The target is the ankyrin repeat and MYND domain-containing protein from Hexamita inflata, possibly a single domain of it.

Target sequence: MFSLGQSISIYKYPNGDIYKGDFVNNQKKGLGTYTWADGTKFEGIFSNDSLQYGTMTWPDGECYQGEFDNGRQHGKGKYSWPGGHVFQGVFKNDQRVNGKMTFKQGHIYQGTFKNDRYDGISTFIYPNGDNLFGKFDNGVFKGIE

Starting minibinder sequence: MVELTDRQRRALRYAYNPATFPGISPEERQELTDVLPEAFDKLMEQHREERRERARRRREAGR

Predicted structure:
Amino acid sequence: MFSLGQSISIYKYPNGDIYKGDFVNNQKKGLGTYTWADGTKFEGIFSNDSLQYGTMTWPDGECYQGEFDNGRQHGKGKYSWPGGHVFQGVFKNDQRVNGKMTFKQGHIYQGTFKNDRYDGISTFIYPNGDNLFGKFDNGVFKGIE
Amino acid sequence: MVELTDRQRRALRYAYNPATFPGISPEERQELTDVLPEAFDKLMEQHREERRERARRRREAGR
Repeated sequence: MFSLGQSISIYKYPNGDIYKGDFVNNQKKGLGTYTWADGTKFEGIFSNDSLQYGTMTWPDGECYQGEFDNGRQHGKGKYSWPGGHVFQGVFKNDQRVNGKMTFKQGHIYQGTFKNDRYDGISTFIYPNGDNLFGKFDNGVFKGIE
Repeated sequence: MVELTDRQRRALRYAYNPATFPGISPEERQELTDVLPEAFDKLMEQHREERRERARRRREAGR
């Protein structure tokens, strides 16, 4: 399909992946869509074959929208699970660093993470407004120090 | 690999649907409430470890 002033290429990889978008110097660049053979899909901005910013959706309904670095979730982003849980905050190398994790039932963890686990001085909030403020270590509340 | 304990699974069920626990004692209710932060943390980590590894391998294969 062609439009005046628009260049769109479709490239089908041998492994079943599909890229729809532009190439500059044989590298993916600009707005595009990449669909992996297993149904995982990215829509967003490419630079030098790398994901920069966009939306990645997995077949089971998990979704990441935000910044990427070296193909990994990095910088500001939002991650959604099909059960209605949402994280919004900062990522580094596919791991949460700090932000707000909201569960469908109304519980909230707001604070920091290490190795994608609750860590550091943070707050867990129950739906009735009660909260646990203090030190978390590897997912476990340790109290106020 | 992070696995939920039976108590953590029970805490999650209680948080999701308290009505399925009609005879819960005040002591058990408090116990389930106390472990809930860790239970939620583990629930999310169980799924993300596998996805991070698959995403890393896909990025390598798609280069």

All structures here are models, and every effect on binding is a computed estimate that has not been tested in the laboratory.

## Candidate 1

What does P37A, in the binder's second helix, do to the starting design?

Prediction: It ranks worse, and the starting design remains the incumbent. The binder's P37 rests against F124 on a target strand. With alanine, the model cannot place the binder reliably, so the new contacts are unknown. The proline ring may supply a fit that a methyl group cannot.

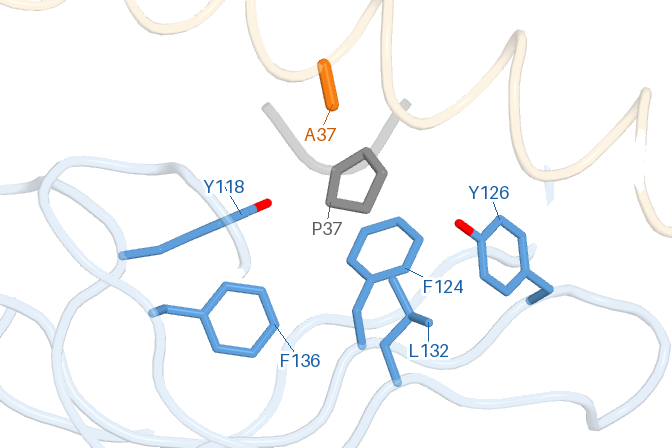
P37A laid onto the earlier pose near target F124 and Y126, with the old side chain gray, the new one orange and target residues blue. Throughout, dashed lines are the polar contacts of just the one model drawn; some don't hold up in repeat predictions, and the text doesn't count them.

## Candidate 2

How does the larger side chain of P37V compare?

Prediction: Computed binding goes down, and the incumbent stays. Valine offers more nonpolar surface than alanine for target F124, yet the pose is again uncertain. Proline's shape or its effect on the backbone may matter more than hydrophobicity.

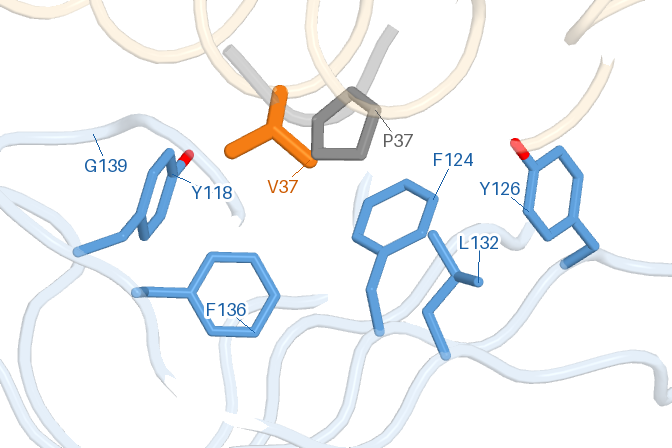
P37V beside target Y118, F124 and Y126.

## Candidate 3

What follows from P37H+R58A, both in the second helix?

Prediction: The pair is predicted to bind worse and is dropped. Besides replacing the proline, it removes binder R58, which lies against target W36 and forms a salt bridge with target D38. No dependable pose emerges, and either mutation could be responsible.

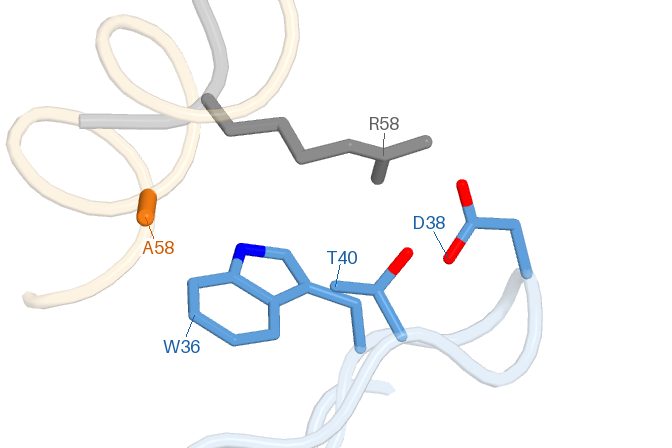
R58A with target W36, D38 and T40.

## Candidate 4

How does P37D+K42R fare?

Prediction: This is a predicted loss, and the incumbent holds. Binder K42 only grazes target R117, and arginine preserves its charge. Aspartate, by contrast, puts a charge where proline met the ring of target F124. That seems the likelier cause, but the mutations come together and the binder's placement is unresolved.

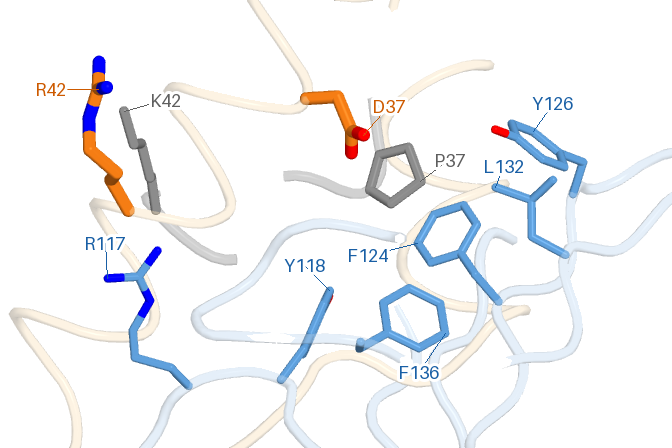
P37D+K42R laid onto the earlier pose near target R117 and F124.

## Candidate 5

What happens with A15P, in the binder's first helix?

Prediction: It ranks worse and is not kept. Binder A15 makes only glancing contact with target Q105 and H107, and the variant has no trustworthy pose. Proline lacks a backbone amide hydrogen, so it may disturb this helix.

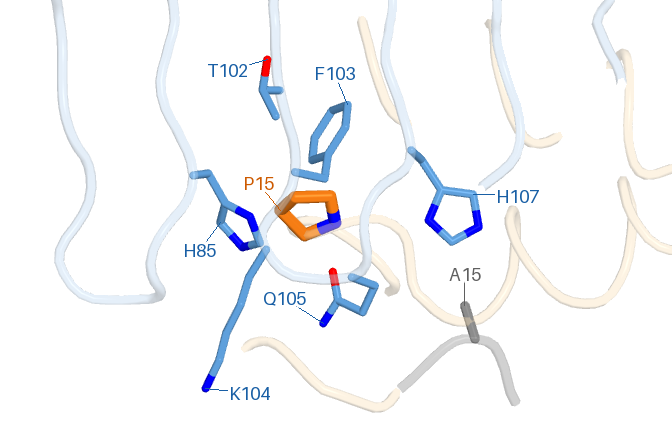
A15P laid onto the earlier pose near target Q105 and H107.

## Candidate 6

What is the effect of T33I+M44I in the second helix?

Prediction: Computed binding goes up, and this becomes the incumbent. Like the threonine before it, binder I33 lies against target Y126 and hydrogen-bonds to it through the backbone. Binder I44 keeps methionine's contacts with target W81, M101 and F103, though not H85.

Elsewhere, binder P37 reaches target Y126 and binder H47 meets target W81, while binder Y16 eases away from target Q105. Isoleucine plausibly suits these largely aromatic surfaces, but neither mutation can be credited alone.

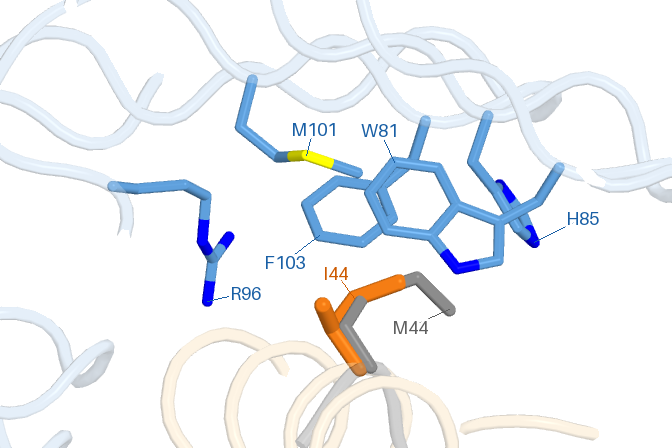
M44I among target W81, H85, M101 and F103.

## Candidate 7

Further along that helix, what does R48A+R51Y do?

Prediction: It ranks much worse, leaving the incumbent in place. Binder R48 forms a salt bridge with target D116, hydrogen-bonds to Q73 and the D94 backbone, and leans on W81. Binder R51 lies against target W58 and pairs with D60 and E62. The variant cannot be positioned with confidence, probably because neither replacement complements these acidic residues.

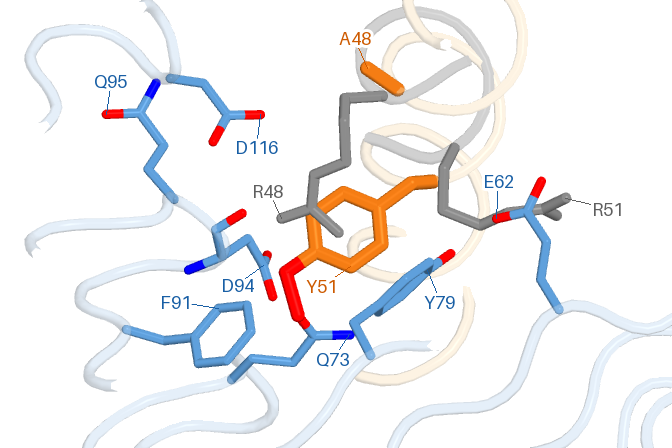
R48A+R51Y near target E62, Q73, D94 and D116.

## Candidate 8

What comes of reversing a charge near the binder's C-terminus with R58D?

Prediction: The result is a predicted gain, and R58D is carried forward. The arginine had a salt bridge with target D38, a hydrogen bond to T40 and contact with W36. Aspartate still touches target W36, adds a backbone hydrogen bond to it and hydrogen-bonds to target W58, but now faces a like charge in D38.

Binder H47 also gains a hydrogen bond to target E62, and binder R48 settles against target D116. Together, the new contacts may outweigh the repulsion.

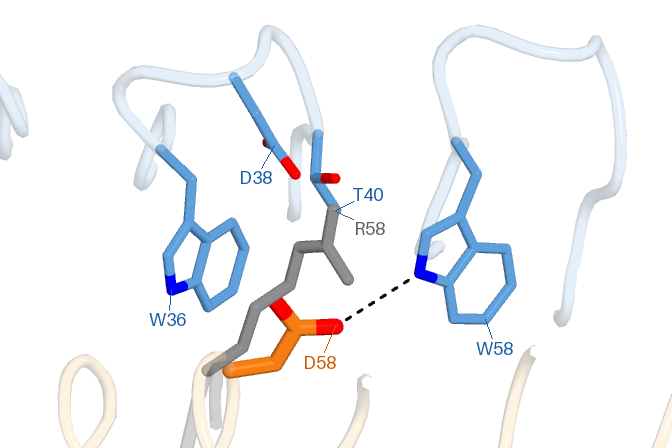
R58D with target W36, D38, T40 and W58.

## Candidate 9

How does F40S, in the second helix, compare with the incumbent?

Prediction: Computed binding falls sharply, so the phenylalanine stays. Binder F40 spans target F103, Q105, H107 and F124. Serine retains contact with F103 and F124 and hydrogen-bonds to target Y118, but no longer reaches Q105 or H107. A small polar group probably underfills this aromatic site, and new contacts from binder R57 and G62 to target W36 and Y34 do not compensate.

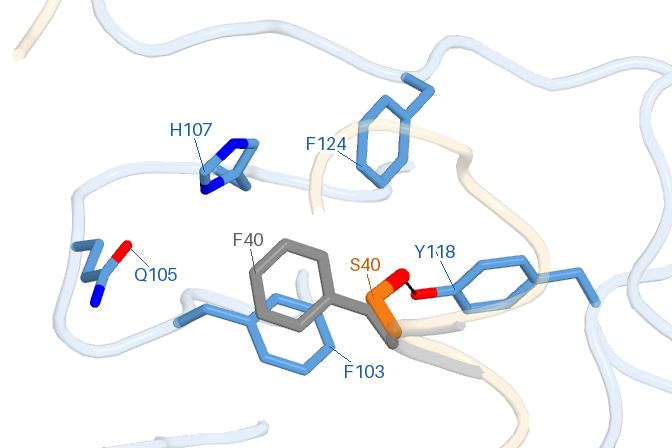
F40S among target F103, H107, Y118 and F124.

## Candidate 10

What does I33V+R48L change?

Prediction: The pair is predicted to bind much worse and is set aside. Binder V33 loses isoleucine's hold on target Y126. Binder L48 still touches target D116, but lacks arginine's salt bridge, hydrogen bonds and contacts with target Y79 and W81.

The binder also shifts: its P37 leaves target Y126 for Y118, L132 and F136, and its D41 loses a hydrogen bond to the target Y118 backbone. Both mutated positions give up contacts, so the loss cannot be assigned to just one.

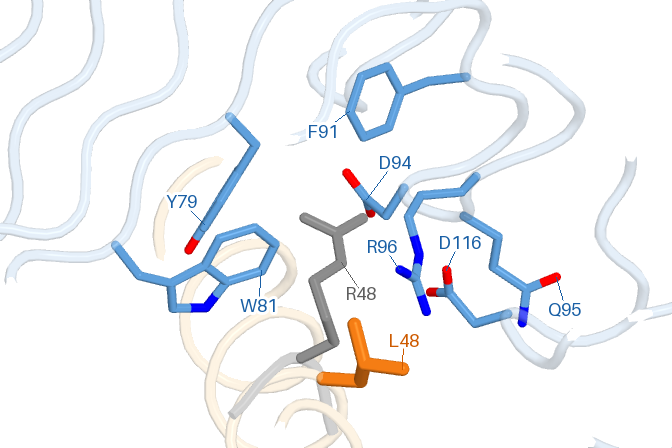
R48L near target Y79, W81, D94 and D116.

## Candidate 11

What is expected from the nonpolar substitutions P37I+F40M?

Prediction: They rank much worse, and the incumbent is unchanged. Binder P37 and F40 both rest on target F124, with P37 also meeting Y126 and F40 extending to F103, Q105 and H107. Replacing both rings leaves the pose in doubt. Shape may matter here, although neither mutation is isolated.

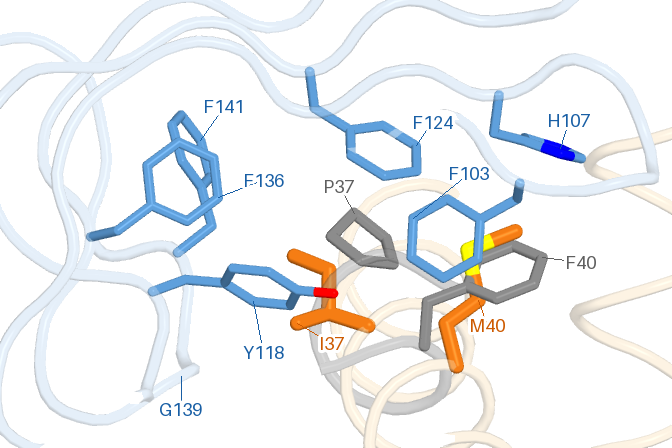
P37I+F40M near target F103, H107 and F124.

## Candidate 12

What does the charge reversal R51E do?

Prediction: It brings a large predicted loss and is discarded. Binder R51 forms salt bridges with target D60 and E62 while resting on W58. The glutamate variant yields no reliable pose, plausibly because it turns attraction to those acids into repulsion.

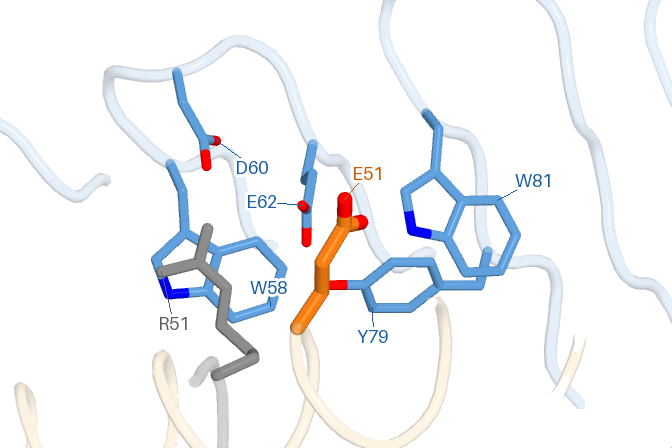
R51E laid onto the earlier pose near target W58, D60 and E62.

## Candidate 13

How does F40L+D58E fare?

Prediction: It ranks about the same, and the incumbent is retained. Binder L40 keeps contact with target F103, H107 and F124, losing Q105. Binder E58 preserves aspartate's interactions, including the nearby like charge of target D38, and adds a hydrogen bond to target T40. Leucine may be bulky enough where serine was not, though the mutations could be offsetting each other.

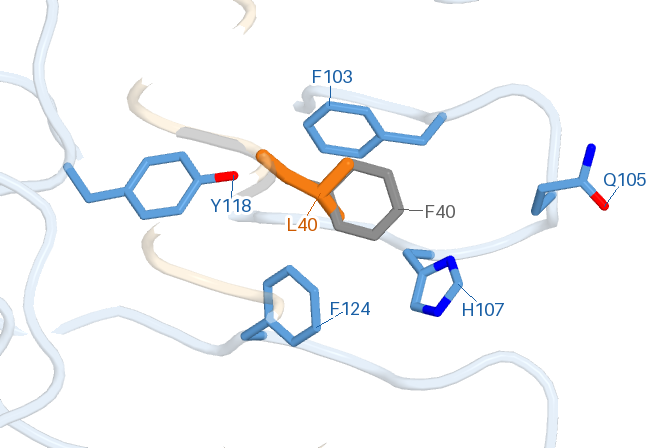
F40L among target F103, Q105, H107 and F124.

## Candidate 14

Back in the first helix, what is the effect of Y16D?

Prediction: It is predicted to bind better and becomes the incumbent. Binder Y16 only brushes target Q105, whereas aspartate forms a salt bridge with K104 in the same target loop. Trading a little-used ring for a complementary charge is a likely explanation.

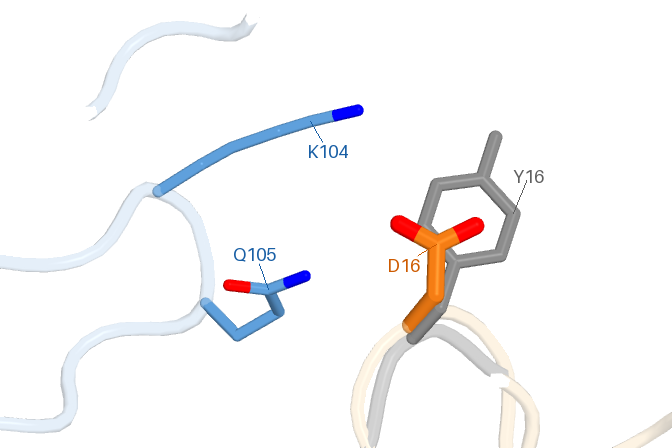
Y16D beside target K104 and Q105.

## Candidate 15

What results from E38F+L43E in the second helix?

Prediction: Computed binding drops steeply, and neither mutation is kept. Binder F38 maintains glutamate's contact with target V140 and adds G139. Binder E43 loses leucine's faint contact with target H85, while binder R52 comes to touch target D116. These modest changes do not explain a loss this large.

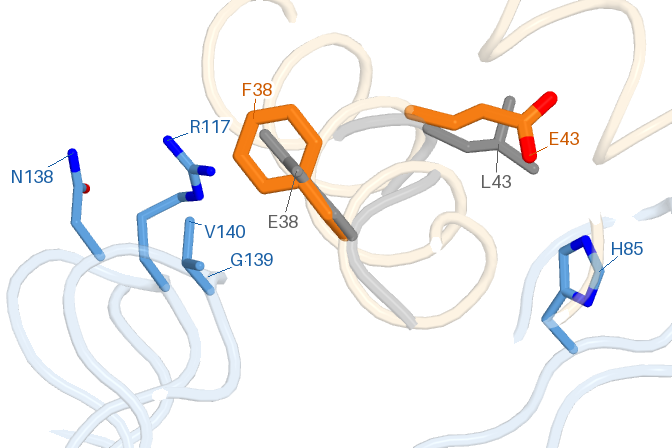
E38F+L43E near target H85, G139 and V140.

## Candidate 16

How does A55E+D58R, near the binder's C-terminus, compare?

Prediction: It ranks better and takes over as the incumbent. Binder A55 had no lasting target contact, but glutamate lies against target W58 and hydrogen-bonds to it. In the preceding incumbent's model, binder D58 shows only an unfavorable approach to target D38; the restored arginine removes that like charge and rests on target W36. Binder R54 switches its salt bridge from target D38 to D60.

Aspartate earlier outranked arginine at position 58, so the preference may depend on context. E55 may have taken over the hydrogen bond to target W58, but its contribution is not isolated.

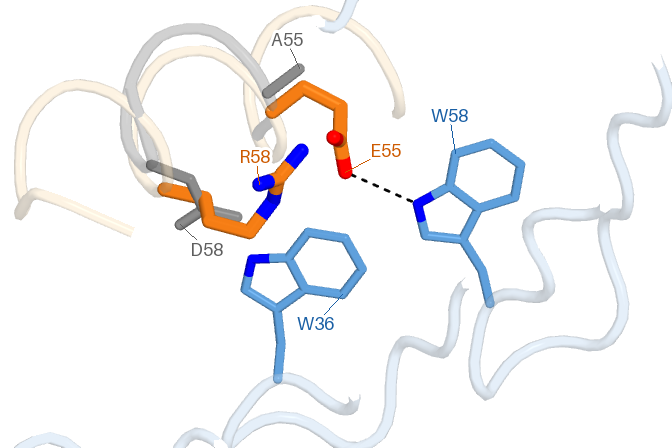
A55E+D58R with target W36 and W58.

## What the target wants

The best design overall carries Y16D+T33I+M44I+A55E, with R58 back as it began, and is predicted to bind much better than the starting design.

Final sequence: MVELTDRQRRALRYADNPATFPGISPEERQELIDVLPEAFDKLIEQHREERRERERRRREAGR

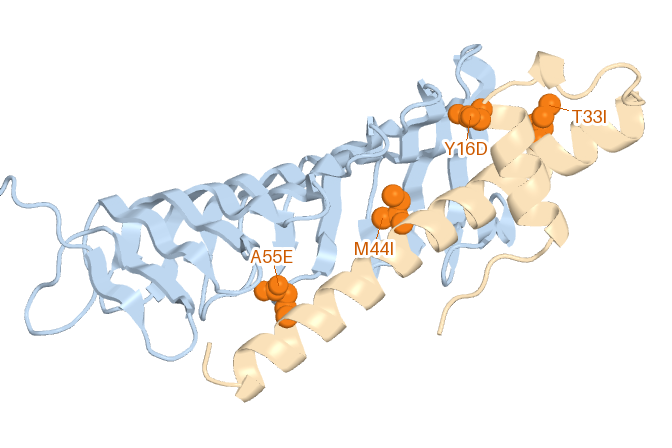
The whole final complex, with the target pale blue, the binder pale orange and side chains that differ from the start as orange spheres.

The predictions favor a second helix that lays nonpolar side chains across the target's aromatic strands. Binder I33 and L36 meet target Y126, P37 meets F124 and Y126, F40 covers F103, H107 and F124, and I44 sits among W81, H85, M101 and F103. Proline is favored at 37, where every candidate replacing it ranks worse. Position 40 appears to need hydrophobic bulk, with leucine possibly tolerated.

Around these residues, the models favor matched charges: binder R48 toward target D116, and binder R51 toward target D60 and E62. Binder D41 pairs with target R117, though it is never varied. Binder E55 and R58 engage target W58 and W36, with either charge workable at 58 depending on context. Aspartate is favored at binder position 16, although its salt bridge to target K104 is not evident in the final model.

The predictions argue against proline at binder position 15, serine at 40 and glutamate at 51. They also disfavor E38F+L43E and the loss of R48, though these are seen only in paired mutations.